Engineer: The target is an FeS cluster biogenesis domain-containing protein from Bacilli, possibly just one domain of it, and the binder is a nanobody.

Target sequence: MELTFSDAVIQKLNHYLKADTKIVLDFDDGVGPFSDAATCTLDASFNLDFVRPDQLTDEFNDTIKSNLGTVYVKKYSKDQMNPKMVMELNPKNLTYVLKGDSGILDENVQVINLQNQ

Starting nanobody: QVQLVETGGGLVQTGGSLRLSCKASGRPLSLFVMGWFRQAPGKERDFVAKISRSGSSTTYADSVKGRFTISRDNASNMVYLLMNNLKPEDTAVYYCAATYLIEGDLTGVEDYQYWGQGTQVTVSS

Structure prediction before any mutation:
């Protein structure tokens, strides 16, 4: 399972990226009317978190590969993901879009820098 | 696709200096951690130096520390290696390399995704 960050995304997030930065792709555990169908891709709620190593908790117990390095995930959240995913920047409104082989998984990924907390 | 082209190699006497240049094209250099590697005849490609995306952090191999300086100019898409007090053991093909990776020590060949064709540096005794 692999996540590719686009150039536009990397340029926008570059100032968060330190040598010890850990990247977390966190799926919101909410259950909705779409959770039992392939339609979950548009209702998926992902956060992209930038954390220090000491902020990484045991619940983030699995990884995926990316062009920026290791991305930490909750193992069960992989059910909401595809084997190949791309994080892109919508050029019109500058929102972060997570896409997979099945289409758009999240139209507006929340990006959160937690490293200063 | 990013293309990397090294220039500035040549023949220099022991104790001399050279400045290598690496021009990036196709994508902004600011996307990458940049490194210099070198390969002496019959040897593996070895780490020389790396520089962070902003240029604020640099790392050097012990064999070149204090003699070589890596720098970058993101506005011109250039990375440089200033080599002072050159020795015969510095004779090698020098390669510019680029990586997206943020984690690890980034001193291995396997960490770098894009490579230049190399420029020969020969240090005569």
């Amino acid at each position: 399972m692999e996540l590719t960050f686009s150039d536009a995304v990397i340029q926008k997030l570059n100032h968060y990226l330190k040598a010890d930065t850990k990247i977390v792709l966190d799926f919101d555990d909410g259950v909705g009317p779409f959770s039992d169908a392939a339609t979950c891709t548009l209702d998926a709620s992902f956060n992209l978190d930038f954390v220090r190593p000491d902020q990484l908790t045991d619940e983030f117990n699995d990884t995926i590969k990316s062009n920026l390095g290791t991305v930490y995930v909750k193992k069960y959240s992989k059910d909401q993901m595809n084997p190949k995913m791309v994080m892109e920047l919508n050029p019109k409104n500058l929102t972060y879009v997570l896409k997979g082989d099945s289409g758009i998984l999240d139209e507006n990924v929340q990006v959160i820098n937690l490293q200063n907390q | 696709q990013v293309q990397l082209v090294e220039t500035g190699g040549g023949l220099v006497q022991t104790g001399g200096s050279l400045r290598l240049s690496c021009k990036a094209s196709g994508r902004p250099l600011s996307l990458f951690v940049m490194g210099w590697f070198r390969q002496a005849p019959g040897k593996e490609r070895d780490f020389v130096a790396k520089i962070s995306r902003s240029g604020s952090s640099t790392t050097y191999a012990d064999s070149v520390k204090g003699r070589f300086t890596i720098s970058r100019d993101n506005a011109s898409n250039m990375v440089y290696l200033l080599m002072n007090n050159l020795k015969p053991e510095d004779t090698a093909v020098y390669y510019c390399a680029a990586t997206y990776l943020i984690e690890g020590d980034l001193t291995g060949v396997e960490d770098y995704q894009y490579w230049g064709q190399g420029t020969q540096v020969t240090v005569s005794s």

Where is the site?

Analyst: It spans a target helix carrying Asp7, Ile10, Gln11 and Asn14, the stretch from Leu17 to Ile23, and Asn67 to Thr70. The nanobody's CDR1 and CDR2 meet the helix, while CDR3 reaches all three parts. Numbering is sequential along each chain, with no antibody scheme. Every structure and effect on binding here is a computational prediction, not a measurement.

Engineer: What consequence does P28S/R53Q have for binding?

Analyst: Predicted binding becomes far weaker, so the starting design remains the baseline. There, binder Pro28 grazes target Gln11 and binder Arg53 rests against target Asn14. The mutant has no reliable pose, and the two substitutions' effects cannot be separated.

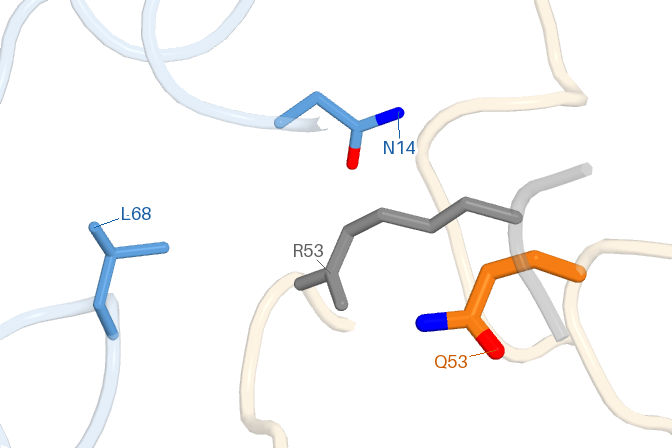
R53Q beside target Asn14 and Leu68, with the old side chain gray, the new one orange and target residues blue. Dashes in these pictures mark polar contacts in a single prediction; the discussion ignores those that don't recur across predictions.

Engineer: Would L31I bind any differently from the baseline?

Analyst: No, essentially no differently in the prediction, and it is not kept. Both side chains pack against target Asp7, Ile10 and Gln11, suggesting either hydrophobic shape fits. Binder Pro28 gains packing against target Gln11, while binder Tyr100 loses its hydrogen bond to target Asp7.

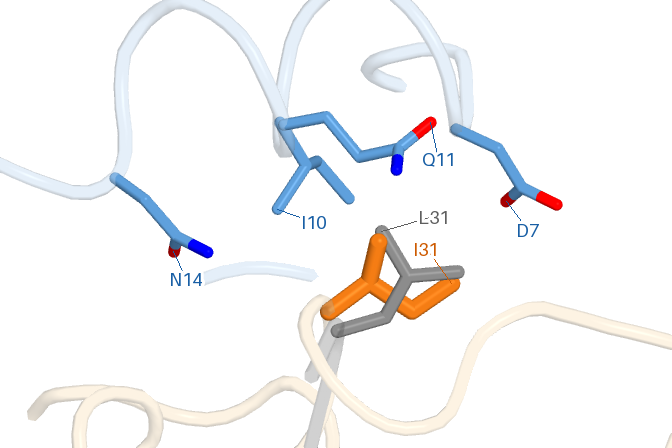
L31I beside target Asp7, Ile10, Gln11 and Asn14.

Engineer: Does S30V/I102F raise, lower or preserve binding?

Analyst: It lowers predicted binding. In the baseline, binder Ser30 makes a backbone hydrogen bond with target Asn14, and binder Ile102 nestles among target Leu17, Thr21 and Ile23. Phenylalanine may be too bulky there, but the mutant's placement is uncertain and valine could contribute.

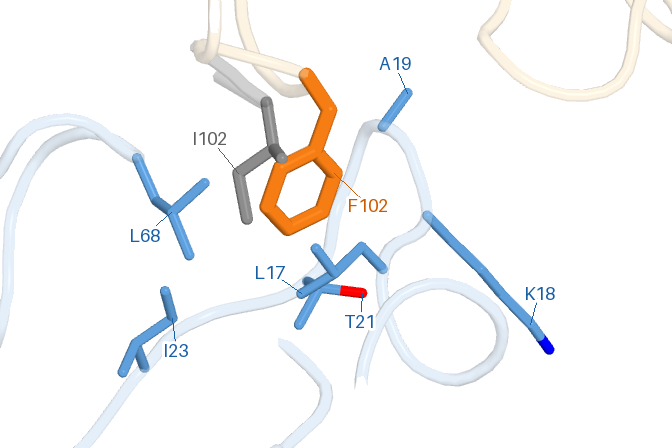
I102F laid onto the earlier pose, near target Leu17, Thr21, Ile23 and Leu68.

Engineer: Does S30Y/Y100L strengthen or weaken the complex?

Analyst: It weakens the modelled complex greatly, leaving no dependable pose. Binder Tyr100 normally hydrogen-bonds to target Asp7 and lies against target Ile10 and Asn67. Leucine offers that partly polar patch no polar group, and tyrosine at binder position 30 may crowd the helix.

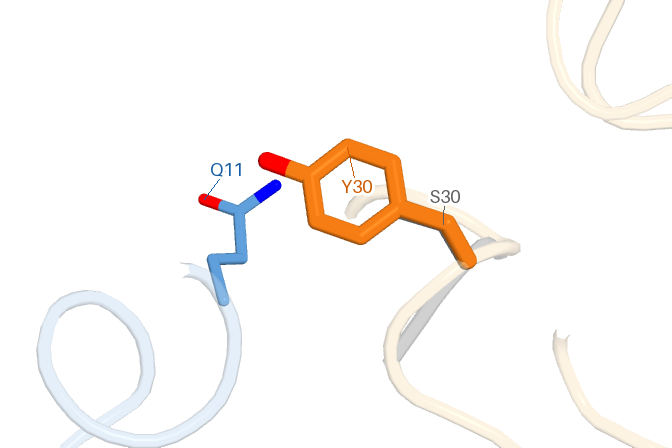
S30Y laid onto the earlier pose, near target Gln11.

Engineer: For L101F/E103H, which way does binding move?

Analyst: Sharply downward, by prediction. Binder Leu101 only skims the target, whereas binder Glu103 packs against target Gly69 and Thr70 and hydrogen-bonds to that threonine's backbone and side chain. Histidine may not reproduce those bonds, though the mutant's contacts are unresolved.

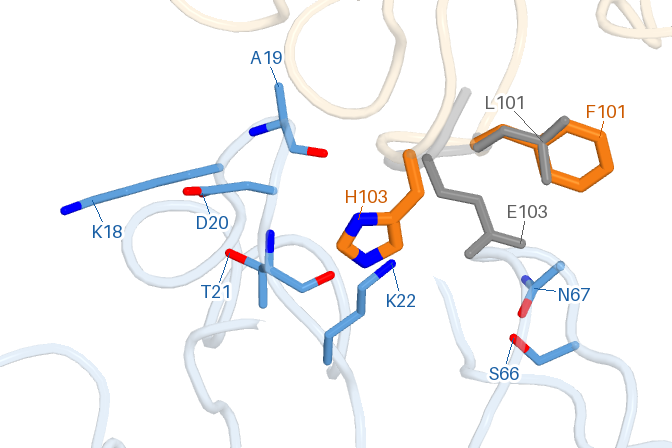
L101F/E103H laid onto the earlier pose, near target Lys18 through Lys22, Ser66 and Asn67.

Engineer: What does P28A/S54D do to binding?

Analyst: Predicted binding becomes stronger, and this mutant becomes the baseline. Binder Ala28 grazes target Gln11 as proline does, and neither serine nor aspartate at binder position 54 holds a steady contact. The contacts do not explain the gain.

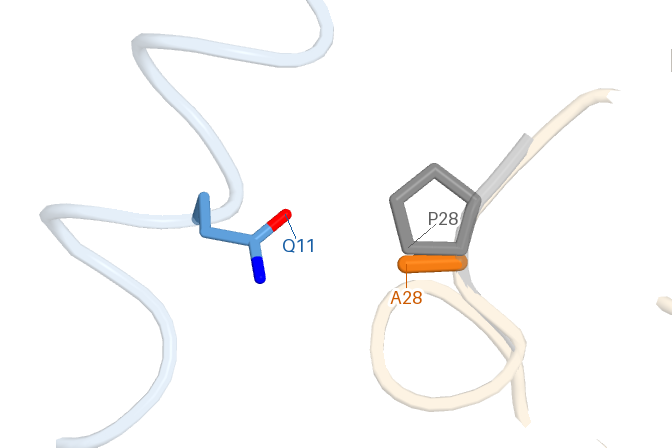
P28A beside target Gln11.

Engineer: Would S30T bind any differently from this baseline?

Analyst: No, computed binding is about the same, so serine stays. Binder Thr30 trades the backbone hydrogen bond with target Asn14 for a hydrogen bond to target Gln11, plausibly an even exchange between small polar residues.

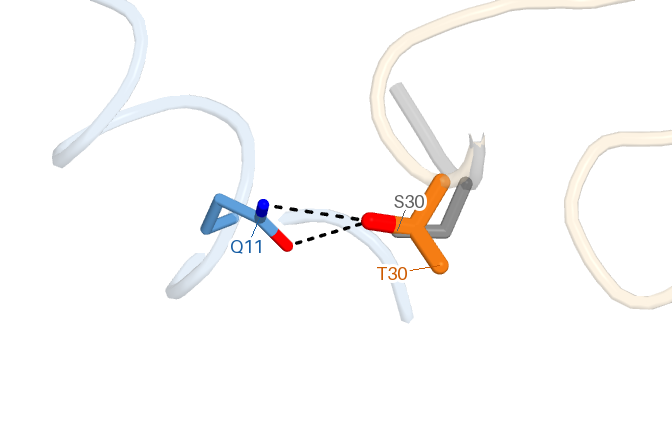
S30T beside target Gln11.

Engineer: Does Y100I/Q113T raise, lower or preserve binding?

Analyst: It lowers predicted binding greatly, and no trustworthy pose emerges. Isoleucine's side chain cannot hydrogen-bond near target Asp7 and Asn67, which may matter. Binder Gln113 only brushes target Asn67 in the baseline, but its substitution could also contribute.

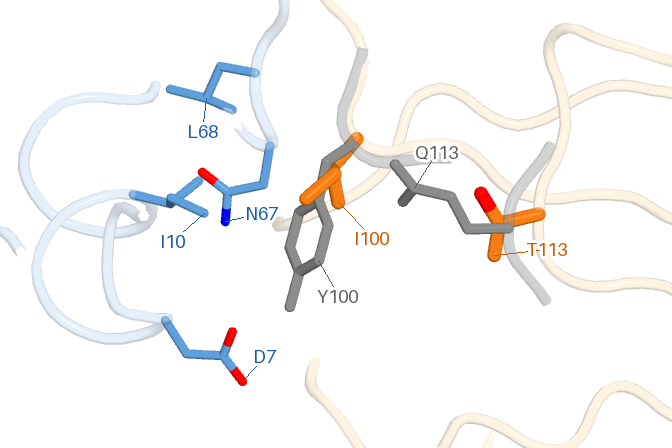
Y100I/Q113T beside target Asp7, Ile10, Asn67 and Leu68.

Engineer: Does L101S/E103H strengthen or weaken the complex?

Analyst: It weakens the predicted complex severely, with no settled placement. Binder His103 now fares badly alongside both a large and a small neighbour. That suggests the cost lies in losing glutamate's bonds to target Thr70, without isolating it.

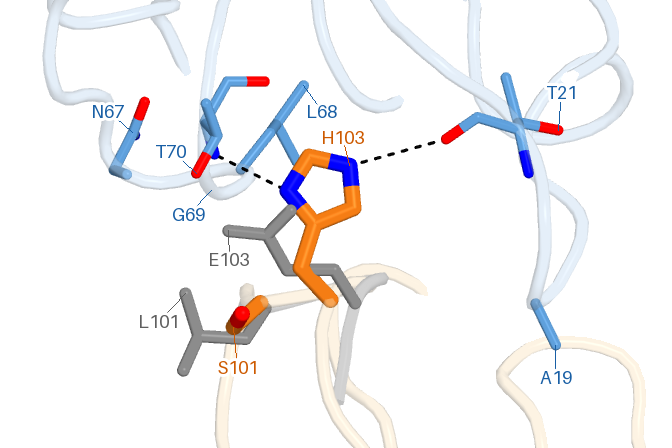
L101S/E103H beside target Ala19, Thr21 and Asn67 through Thr70.

Engineer: For A28T/L31N, what is the direction of any change?

Analyst: Downward: expected binding deteriorates greatly, and the pose is uncertain. Binder Ala28 has little contact to lose, but binder Leu31 covers target Asp7, Ile10 and Gln11. Polar asparagine probably suits that helix face less well, although threonine may share the blame.

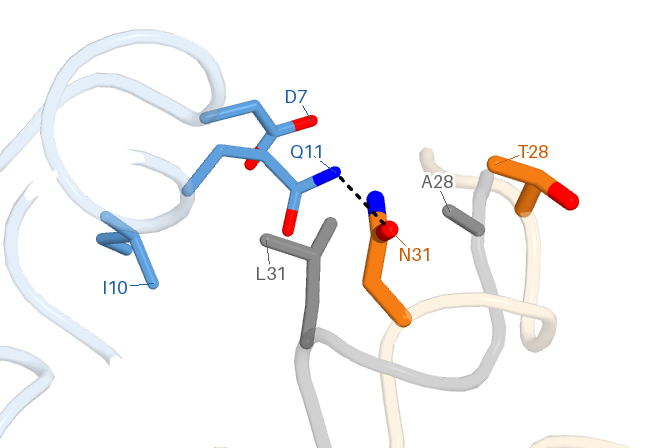
A28T/L31N beside target Asp7, Ile10 and Gln11.

Engineer: What consequence does L31I/Q113D have?

Analyst: Predicted binding becomes far weaker, with no credible pose. L31I alone is about neutral in the starting design, so suspicion falls on binder Asp113. A negative charge may be unwelcome there, though glutamine's faint contact with target Asn67 hardly explains so large a loss.

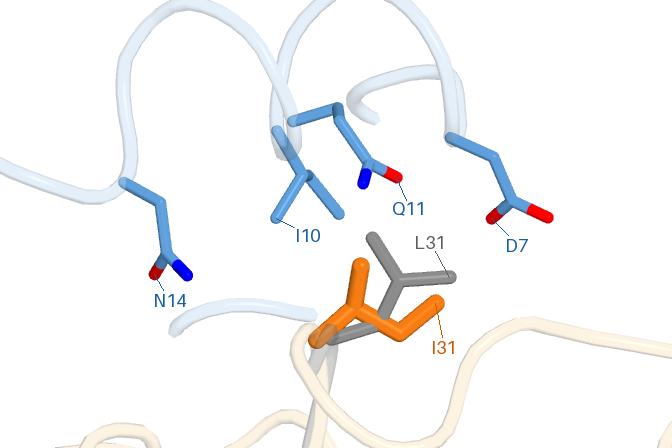
L31I laid onto the earlier pose, near target Asp7, Ile10, Gln11 and Asn14.

Engineer: Would A28P/E103I bind any differently?

Analyst: Yes, far more weakly in the prediction, and its contacts cannot be assigned. Proline simply restores the starting residue. Binder Ile103 lacks the carboxylate that accepts hydrogen bonds from target Thr70, which seems the likelier cause.

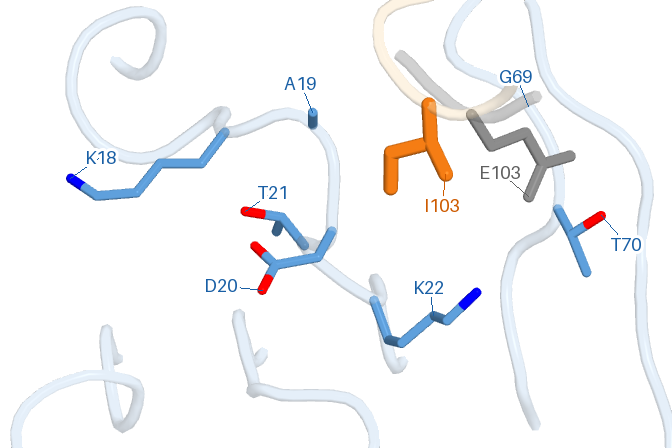
E103I laid onto the earlier pose, near target Lys18 through Lys22, Gly69 and Thr70.

Engineer: Does R27K/Y100I raise, lower or preserve binding?

Analyst: It lowers computed binding steeply. Both substitutions alter partners of target Asp7: binder Arg27 forms a salt bridge with it, and binder Tyr100 a hydrogen bond. Lysine keeps the charge with different geometry, while isoleucine is nonpolar. Without a reliable pose, either could be responsible.

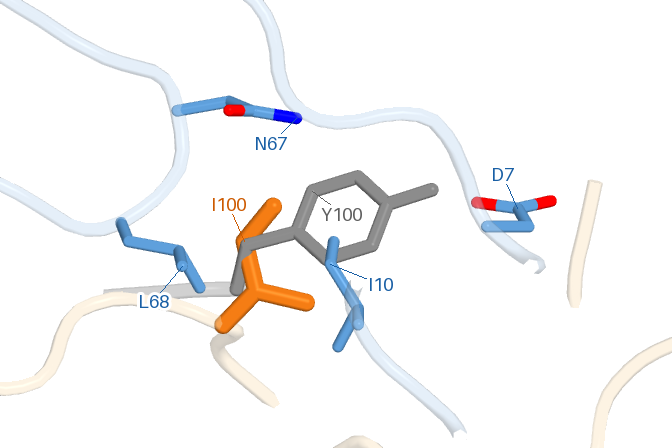
Y100I beside target Asp7, Ile10, Asn67 and Leu68.

Engineer: Does L31I/Y100Q strengthen or weaken the complex?

Analyst: It strengthens the modelled complex, and both substitutions join the baseline. Binder Ile31 keeps leucine's helix contacts. Binder Gln100 gives up target Asp7 and Ile10, but still packs against target Asn67 and now hydrogen-bonds to it. Given L31I's earlier neutrality, glutamine is the likelier contributor, suggesting polarity matters more here than an aromatic ring.

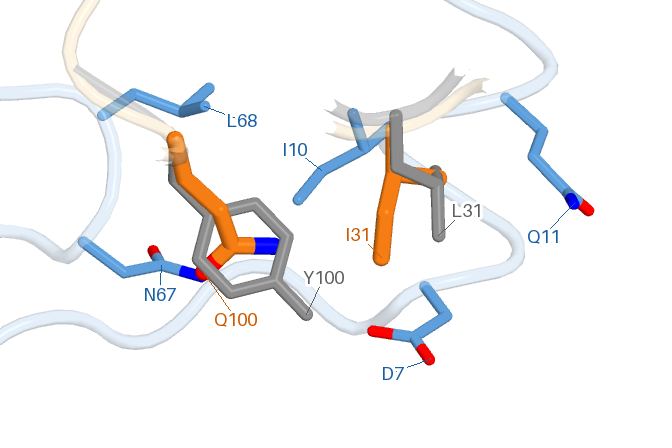
L31I/Y100Q beside target Asp7, Ile10, Gln11, Asn67 and Leu68.

Engineer: For S30P/R53K, which way does binding move?

Analyst: Far downward, by prediction. Binder Pro30 loses serine's backbone hydrogen bond with target Asn14, and binder Lys53 merely brushes target Asn14 and Leu17, where arginine packs against the former. Proline restricts the backbone and lacks an amide hydrogen, but both substitutions appear to loosen the hold on the helix.

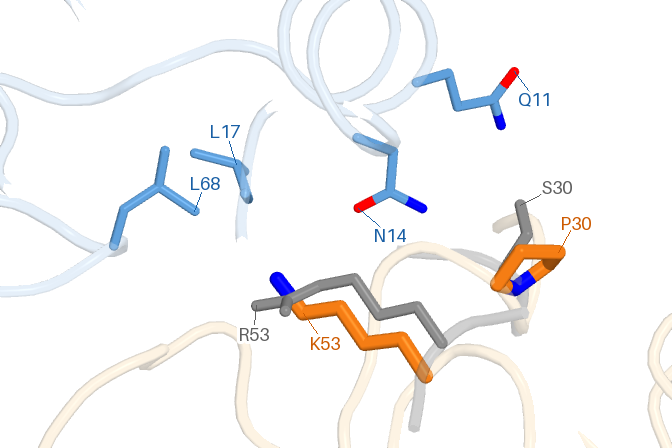
S30P/R53K beside target Gln11, Asn14, Leu17 and Leu68.

Engineer: What does S30L/L101T do to binding?

Analyst: Expected binding becomes much weaker, with no clear pose. Leucine may be too large where binder Ser30 meets target Asn14. Binder Leu101 has little direct contact, though a beta-branched threonine could reshape CDR3.

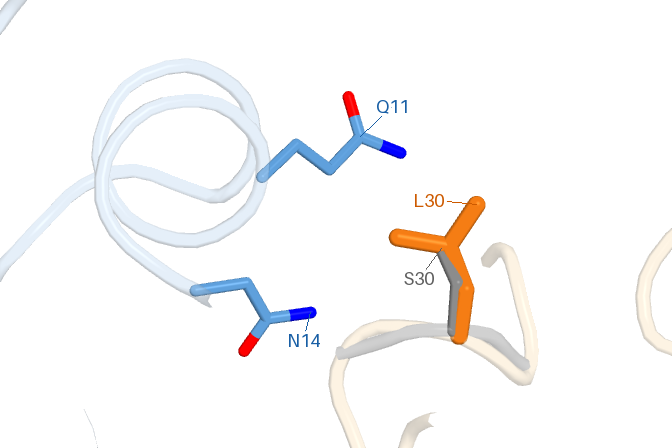
S30L laid onto the earlier pose, near target Gln11 and Asn14.

Engineer: Would R53L bind any differently from the baseline?

Analyst: Yes, more strongly in the prediction, and it is kept. Binder Leu53 retains packing against target Asn14 and adds target Leu17, a hydrophobic match. Binder Asp54 now packs against target His15 and forms a salt bridge with target Lys18, which also hydrogen-bonds to binder Ser56. Removing arginine's bulk and charge may let CDR2 settle near that lysine. Binder Gln100, however, loses its hydrogen bond to target Asn67.

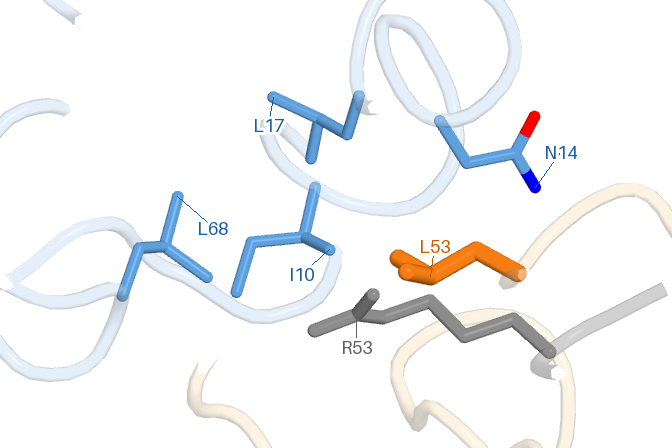
R53L beside target Ile10, Asn14, Leu17 and Leu68.

Engineer: Which design is best overall?

Analyst: The one carrying P28A/L31I/R53L/S54D/Y100Q. Its predicted binding is far better than the starting design's, and its interface is modelled with confidence.

Final sequence: QVQLVETGGGLVQTGGSLRLSCKASGRALSIFVMGWFRQAPGKERDFVAKISLDGSSTTYADSVKGRFTISRDNASNMVYLLMNNLKPEDTAVYYCAATQLIEGDLTGVEDYQYWGQGTQVTVSS

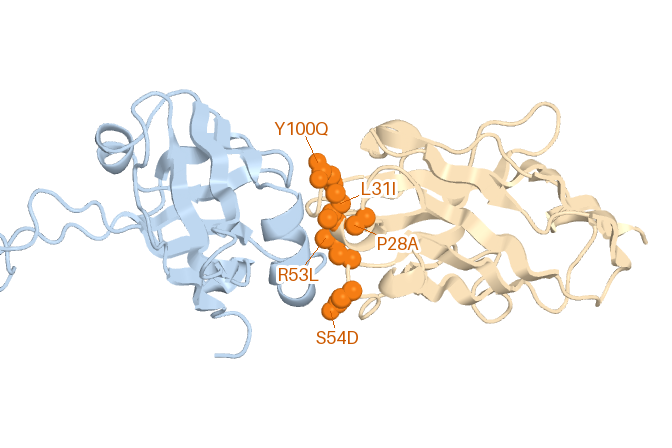
The final complex, with the target pale blue, the binder pale orange and side chains that differ from the start as orange spheres.

Engineer: What does this target want from a binder?

Analyst: The predictions favor aliphatic packing bordered by polar contacts. Binder Ile31 covers the helix around target Ile10, and binder Leu53 meets target Asn14 and Leu17. Binder Ile102 sits against target Leu17, Ile23 and Leu68, pairing backbones with the last.

Around these, they favor binder Arg27 opposite target Asp7, binder Asp54 and Ser56 opposite target Lys18, and binder Glu103 at target Thr70. Binder position 30 does best small and polar, and position 100 with a hydrogen-bonding side chain, although glutamine's bond does not persist in the final model.

On the binder, they disfavor hydrophobic residues or proline at 30, asparagine at 31, aliphatic residues at 100, phenylalanine at 102, replacing Glu103, and aspartate at 113. Those cautions all come from paired substitutions, so each remains an inference.